# Mutating a nanobody against a SmpA/OmlA domain protein

The target is a lipoprotein SmpA/OmlA domain-containing protein from Eubacteriales, possibly represented here by a single domain. Its binding site is largely helical and mixes glutamates with nonpolar side chains.

Target sequence: MSWIKRHKKLALFLALALIFLGWWWQRSQFTPERWAARPGERHHIVDDLLTQYGGLKGMSQEEVVSLLGPDTDGDQREERLTPGGPEARELLAYPIGSYGLGWGYLFVYLEDGAVTESRIYVD

Starting nanobody: QVQLQESGGGVVGPGGSLRLACAFSGRISDHTVFAWFRQTPGEERDFVAAIRLSSDYTSYGDFVEGRFTITRDNAKNTVNLQMNFLKPEDTADYYCAAVDFRRYSPPTRYWGQGTQVTVSS

Here is the predicted structure of the unmutated complex.
Amino acid sequence: MSWIKRHKKLALFLALALIFLGWWWQRSQFTPERWAARPGERHHIVDDLLTQYGGLKGMSQEEVVSLLGPDTDGDQREERLTPGGPEARELLAYPIGSYGLGWGYLFVYLEDGAVTESRIYVD
Amino acid sequence: QVQLQESGGGVVGPGGSLRLACAFSGRISDHTVFAWFRQTPGEERDFVAAIRLSSDYTSYGDFVEGRFTITRDNAKNTVNLQMNFLKPEDTADYYCAAVDFRRYSPPTRYWGQGTQVTVSS
């Protein structure tokens, strides 16, 4: 009698667990569609976004908005530049959903028309 | 490698409509997003609308307020922008762009020549 036959329930459970982990991992992959469809769920995919595109570094503003859509409020950038920091920097801001006890944001900092840094901020 | 040609611009009165077309040729990947931008002299380009080829998913700039619709015509290899209820503020050069967002690579961007939209009082 084979080991597998004696452990059929465990083998089935492990196989189902691997299928769920694969499905979960696939759901954490960034796509522009997932980003746009559920702004409150972006925290599940934002790390993959930054991994796929090198923190968005070097992208122009046009490229960022083509990928992610317009930011929350471009005309109020100065009000968002200080949600815990005093420095005024040009940025695009994207809400990423509830994160711990606050709201998460992806801040995309620009200098001379190009992204220099992306940072996740939790307020 | 990708060629873009805009058409459909012109002069229209307030409240009027125009339909812009962006004809594309060349090699288009599944990671490509088509977008419309507009620009007035002395200002930066404003995002108007985008469509992802693989899914027809769309997004719009806030100022659009439901007045514009971006669509794709696969038979004609065009991306179209239907503009309704036009206002004088919509006067600009409108540019089609294609941006290939290949994973783990810098994006590749192509621009058209632009087409002028004028909403006269």

Residues are numbered sequentially along each chain, not by an antibody scheme. Every structure and outcome here is a computed prediction, untested by experiment. Each step mutates the incumbent, the best design so far, in one of its binding loops (CDR1, CDR2 or CDR3).

(1) Phe101→Leu alters a CDR3 residue that lies against the target's Tyr53, Met59, Glu63, Ser66 and Leu67 and hydrogen-bonds to Tyr53 through its backbone. The mutant ranks far lower than the starting design. It cannot be placed reliably on the target, which suggests that leucine, though hydrophobic, is too small or poorly shaped to replace the ring.

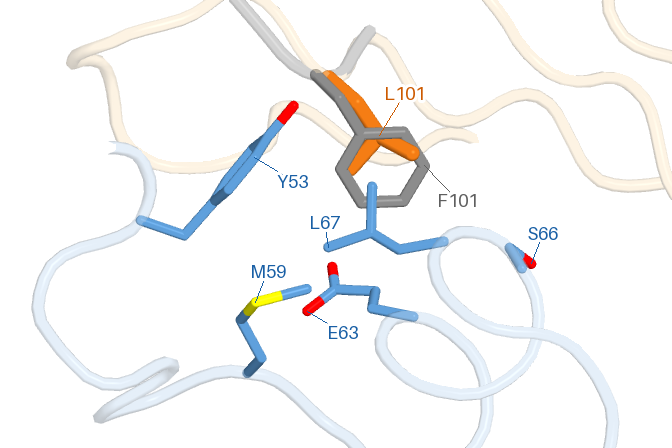
Phe101→Leu, with the old side chain gray, the new one orange, and target residues Tyr53, Met59, Glu63, Ser66 and Leu67 blue. Each close-up shows one of several predicted models, with close polar atoms joined by dashes; the text counts only contacts that most of the models share.

(2) Ser59→Arg lengthens a CDR2 side chain that only grazes the target's Gly69. The result scores far below the incumbent. No dependable binding orientation emerges; there may be too little room for arginine here.

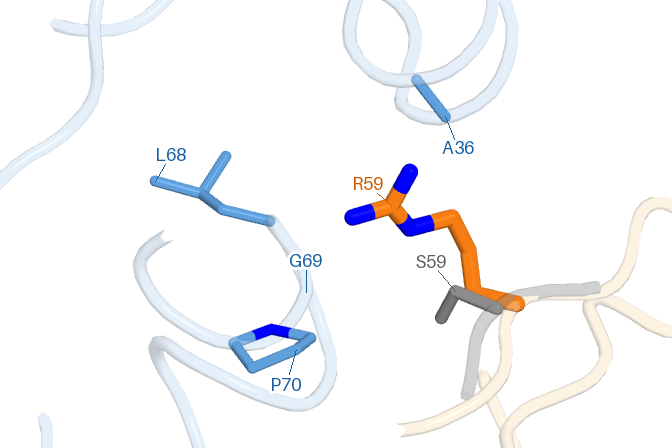
Ser59→Arg with target Ala36, Leu68, Gly69 and Pro70.

(3) Arg52→Tyr replaces a CDR2 residue that touches the target's Pro32 and forms a salt bridge with Glu33. The modelled interface improves, and the mutant becomes the incumbent. Tyrosine keeps the Pro32 contact and hydrogen-bonds to the backbone of target Ser66 and Leu67, apparently a better use of the position than the salt bridge.

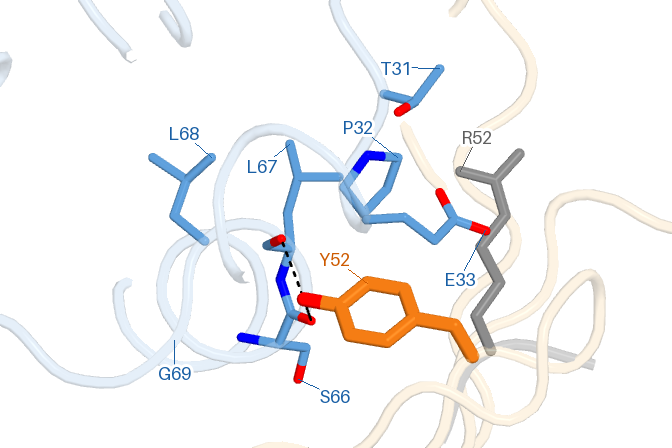
Arg52→Tyr with target Pro32, Glu33, Ser66 and Leu67.

(4) Tyr57→Phe removes the hydroxyl from a CDR2 ring resting on the target's Glu33 and Ala36. This is a much poorer predicted binder than the incumbent, with no trustworthy placement. The hydroxyl seems to matter, although the tyrosine's contacts do not show why.

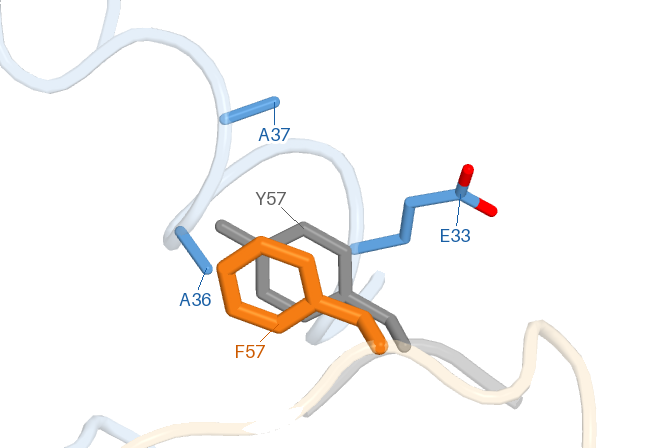
Tyr57→Phe with target Glu33, Ala36 and Ala37.

(5) Phe101→Leu recurs, now in the nanobody carrying Tyr52, where the ring still covers target Tyr53, Met59, Glu63, Ser66 and Leu67. The mutant ranks far below the incumbent. Again no convincing complex forms, so the need for phenylalanine over leucine appears to survive the change in CDR2.

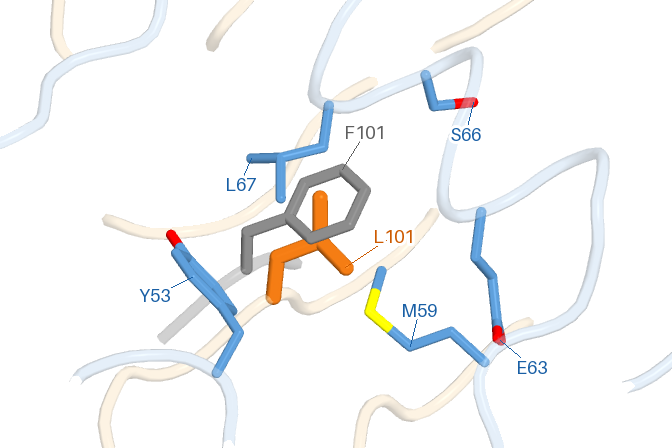
Phe101→Leu with target Tyr53, Met59, Glu63, Ser66 and Leu67.

(6) Pro107→Met puts a flexible side chain in place of a CDR3 proline that contacts the target's Met59 and Glu63. Binding is predicted to be much weaker. The nanobody's position becomes uncertain, perhaps because proline's constrained backbone helps to shape the loop.

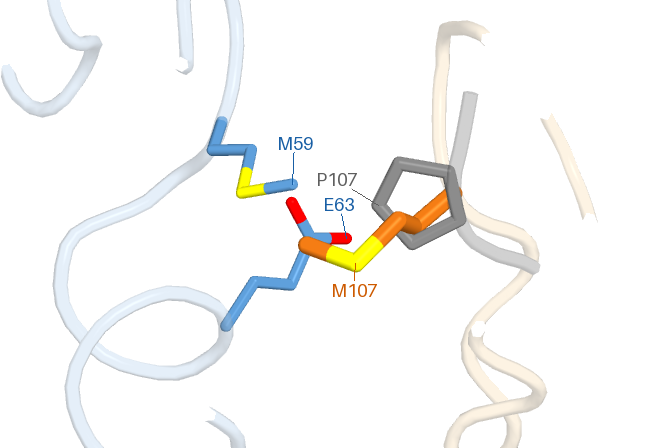
Pro107→Met, overlaid on the earlier complex, with target Met59 and Glu63.

(7) Tyr52→His exchanges the CDR2 ring that touches target Pro32 and bonds to the backbone of Ser66 and Leu67. The mutant scores above the incumbent and replaces it. Histidine lies against Pro32 and Leu67 and retains the hydrogen bond to Ser66. The smaller polar ring probably fits well enough to outweigh the lost bond.

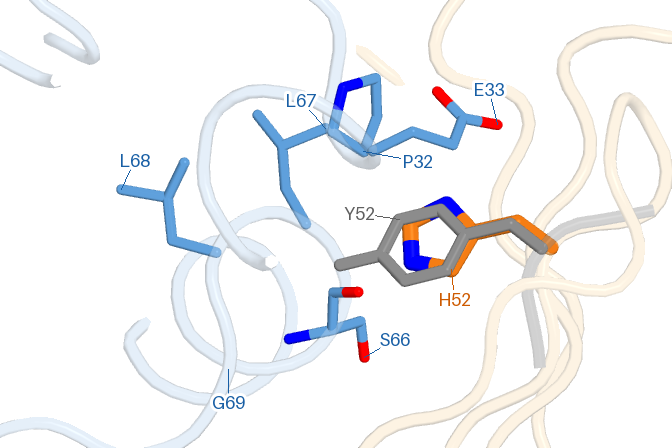
Tyr52→His with target Pro32, Glu33, Ser66 and Leu67.

(8) Pro107→Ile substitutes a branched side chain for the proline beside target Met59 and Glu63. The modelled interface deteriorates. Isoleucine reaches the same residues, but the nanobody's Arg109 loses a hydrogen bond to target Ser60. Together with the methionine result, this suggests that proline contributes loop geometry as well as nonpolar surface.

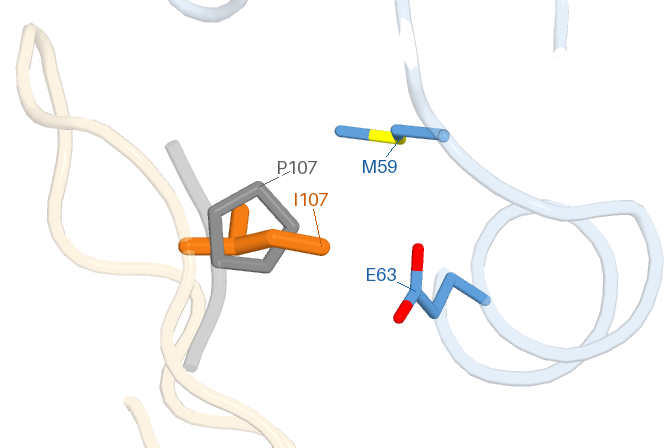
Pro107→Ile with target Met59 and Glu63.

(9) Tyr104→Asp changes a CDR3 residue that leans on the target's Thr51 and Gln52 and shares a backbone-to-backbone hydrogen bond with Gln52. The design ranks lower than the incumbent. Aspartate finds no lasting contact, and the hydrogen bonds from nanobody Phe101 to target Tyr53 and from nanobody Arg103 to target Gln52 disappear. A negative charge near this acidic site may unsettle the loop.

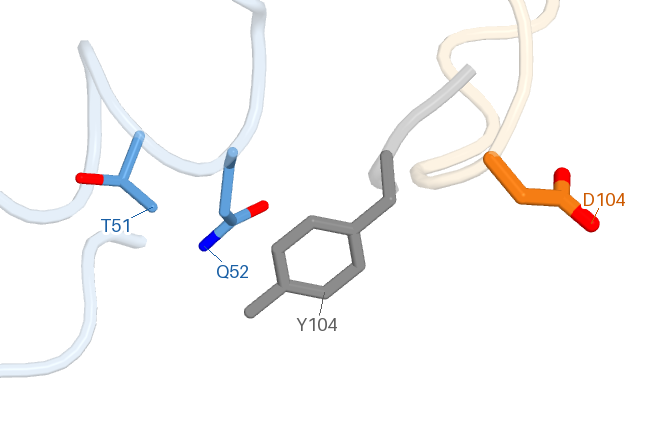
Tyr104→Asp with target Thr51 and Gln52.

(10) Val99→Phe enlarges a CDR3 residue in contact with the target's Glu63. The mutant is predicted to bind more tightly and becomes the incumbent, carrying both His52 and Phe99. Its ring spans target Glu62, Glu63 and Ser66, about one turn of helix; even glutamates offer nonpolar stems for a ring to rest on. This coverage presumably outweighs two losses: nanobody Phe101 leaves Ser66, and nanobody Arg109 no longer bonds to target Ser60.

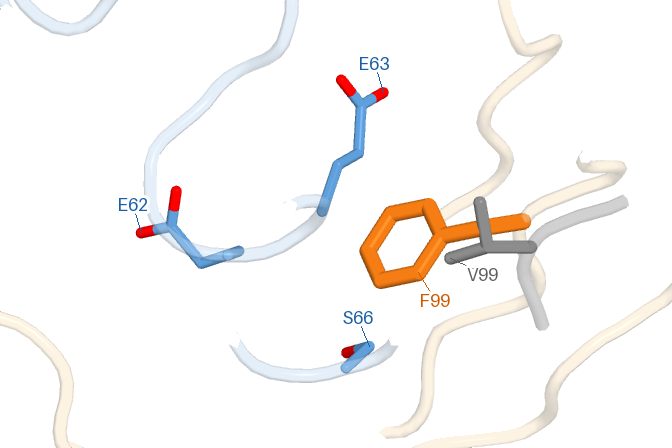
Val99→Phe with target Glu62, Glu63 and Ser66.

(11) Phe99→Gly removes the side chain lying across target Glu62, Glu63 and Ser66. The modelled interface deteriorates sharply. Glycine makes no persistent contact, and although nanobody Phe101 regains target Ser66 and nanobody Ser55 meets target Glu33, neither compensates. Glycine, valine and phenylalanine together imply that this space rewards being filled.

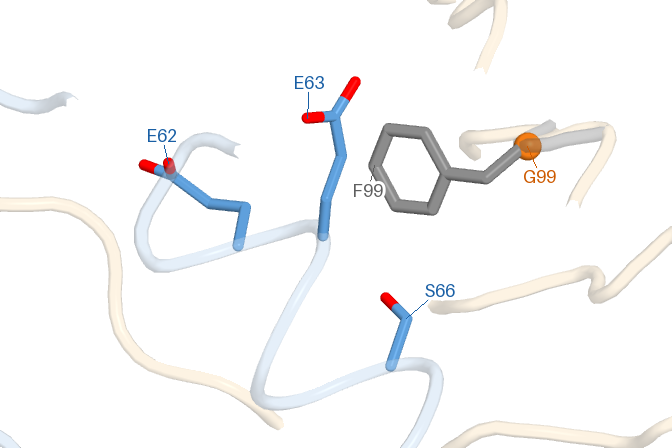
Phe99→Gly with target Glu62, Glu63 and Ser66.

(12) Tyr104→Gly removes the ring resting on target Thr51 and Gln52. The ranking is essentially unchanged, and the incumbent stays. Nanobody Phe101 loses its bond to target Tyr53, and nanobody Arg103 leaves Gln52, while glycine only brushes those two target residues. In exchange, nanobody Ser105 contacts Tyr53 and bonds to the backbone of target Leu56, and nanobody Ala50 meets target Ser66. Tyrosine is thus replaceable, possibly because glycine permits a compensating rearrangement that aspartate does not.

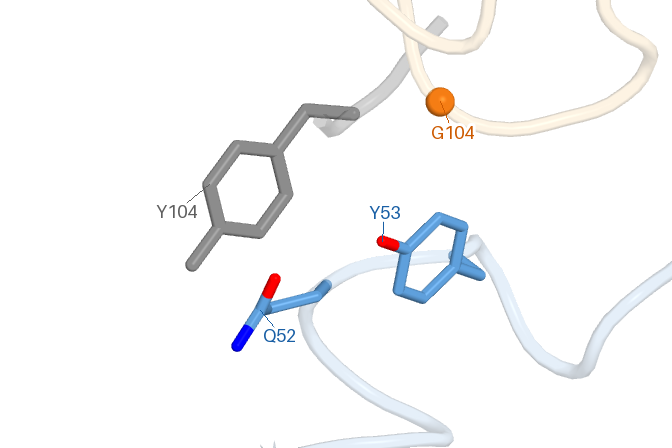
Tyr104→Gly, with the earlier nanobody overlaid on the new complex, beside target Gln52 and Tyr53.

(13) Arg103→Lys keeps the charge of a CDR3 residue that touches and hydrogen-bonds to the target's Gln52. The mutant scores about level with the incumbent and is not adopted. Lysine preserves the contact without the hydrogen bond, so that bond probably contributes little.

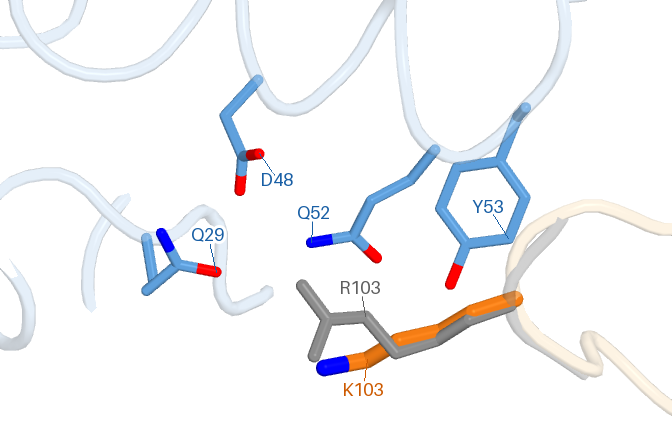
Arg103→Lys with target Gln29, Asp48, Gln52 and Tyr53.

(14) Arg109→Asn neutralizes a CDR3 residue that lies against target Glu63 in a salt bridge and bonds to the backbone of Gly58. Predicted binding hardly changes, and arginine is retained. Asparagine hydrogen-bonds to Glu63 instead, suggesting that the charge pairing is dispensable.

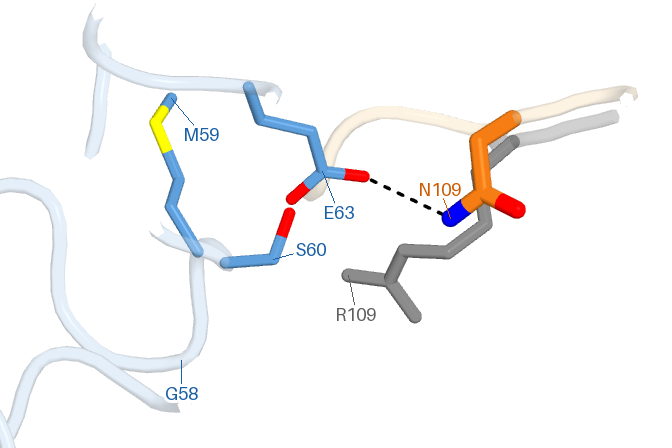
Arg109→Asn with target Gly58, Met59, Ser60 and Glu63.

(15) Ala35→Leu adds bulk to a CDR1 residue that just reaches the target's Ser66. The result is a far poorer predicted binder. Leucine presses on Ser66, as does nanobody Phe101, but nanobody Val33 loses that contact and framework Phe37 parts from target Val65. The larger side chain likely crowds its neighbours out of position.

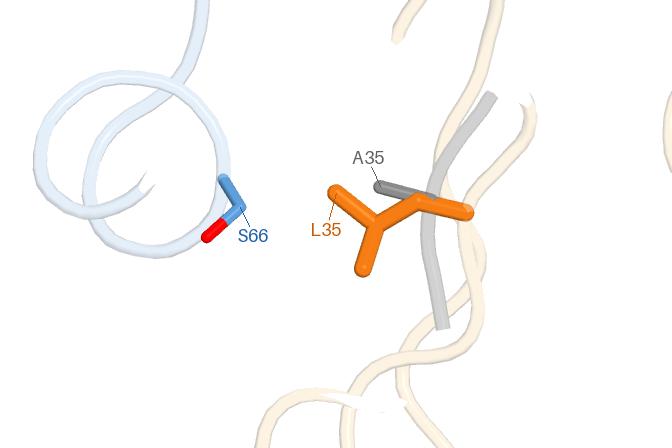
Ala35→Leu with target Ser66.

(16) Ser55→His introduces a ring at a CDR2 position in glancing contact with the target's Glu33. The two designs rank about equally, so serine remains. Histidine makes fuller contact with Glu33, but extra packing here seems to be worth little.

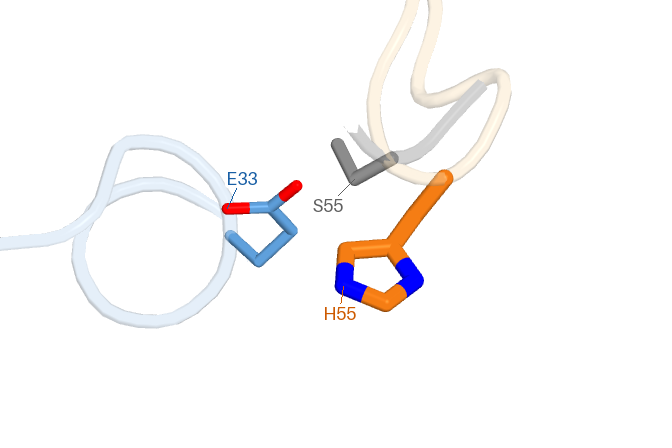
Ser55→His with target Glu33.

(17) Arg109→Ser shortens the side chain that pairs with target Glu63 and bonds to the Gly58 backbone. The modelled interface is about as good as before, and the incumbent stands. Serine scarcely reaches Glu63, while nanobody Ser55 settles against target Glu33, as it also does with asparagine at 109. The salt bridge may gain little over leaving both charges in water.

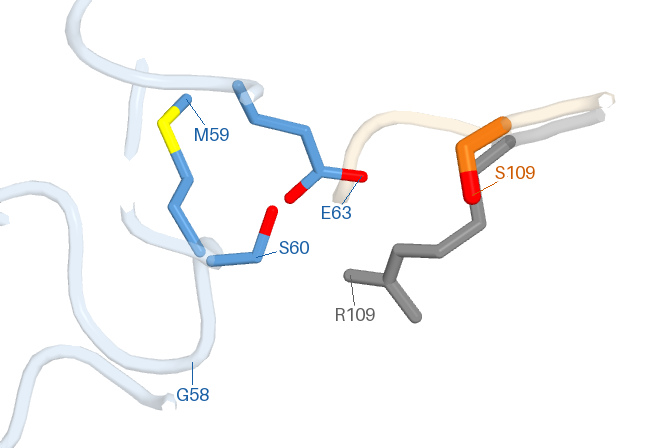
Arg109→Ser with target Gly58, Met59, Ser60 and Glu63.

The best design is the incumbent from step 10, which differs from the start by Arg52→His and Val99→Phe. It ranks far higher than the starting nanobody, although its interface is predicted with only moderate confidence.

Final nanobody: QVQLQESGGGVVGPGGSLRLACAFSGRISDHTVFAWFRQTPGEERDFVAAIHLSSDYTSYGDFVEGRFTITRDNAKNTVNLQMNFLKPEDTADYYCAAFDFRRYSPPTRYWGQGTQVTVSS

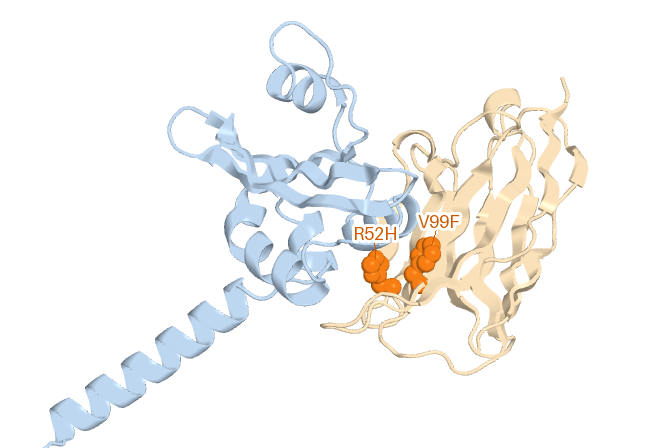
The final complex, with the target pale blue, the nanobody pale orange, and the changed side chains, His52 and Phe99, as orange spheres.

Against this target, the predictions favor aromatic coverage of the helix bearing Glu62, Glu63, Ser66 and Leu67. The nanobody supplies this with Phe99 and Phe101, and smaller residues fare worse at both positions. Its framework residues Phe37, Phe47 and Trp111 meet the same helix but are untested. At nanobody position 52, a compact polar ring that bonds to the target backbone is preferred to a salt-bridging arginine. The predictions also favor keeping the hydroxyl of Tyr57 and the rigid Pro107.

Elsewhere on the nanobody, they disfavor enlarging Ala35 to leucine or Ser59 to arginine, and placing aspartate at 104. They tolerate histidine at 55, lysine at 103, glycine at 104, and asparagine or serine at 109. Although the site is acidic, predicted binding appears to depend more on well-fitted rings and loop shape than on pairing its charges.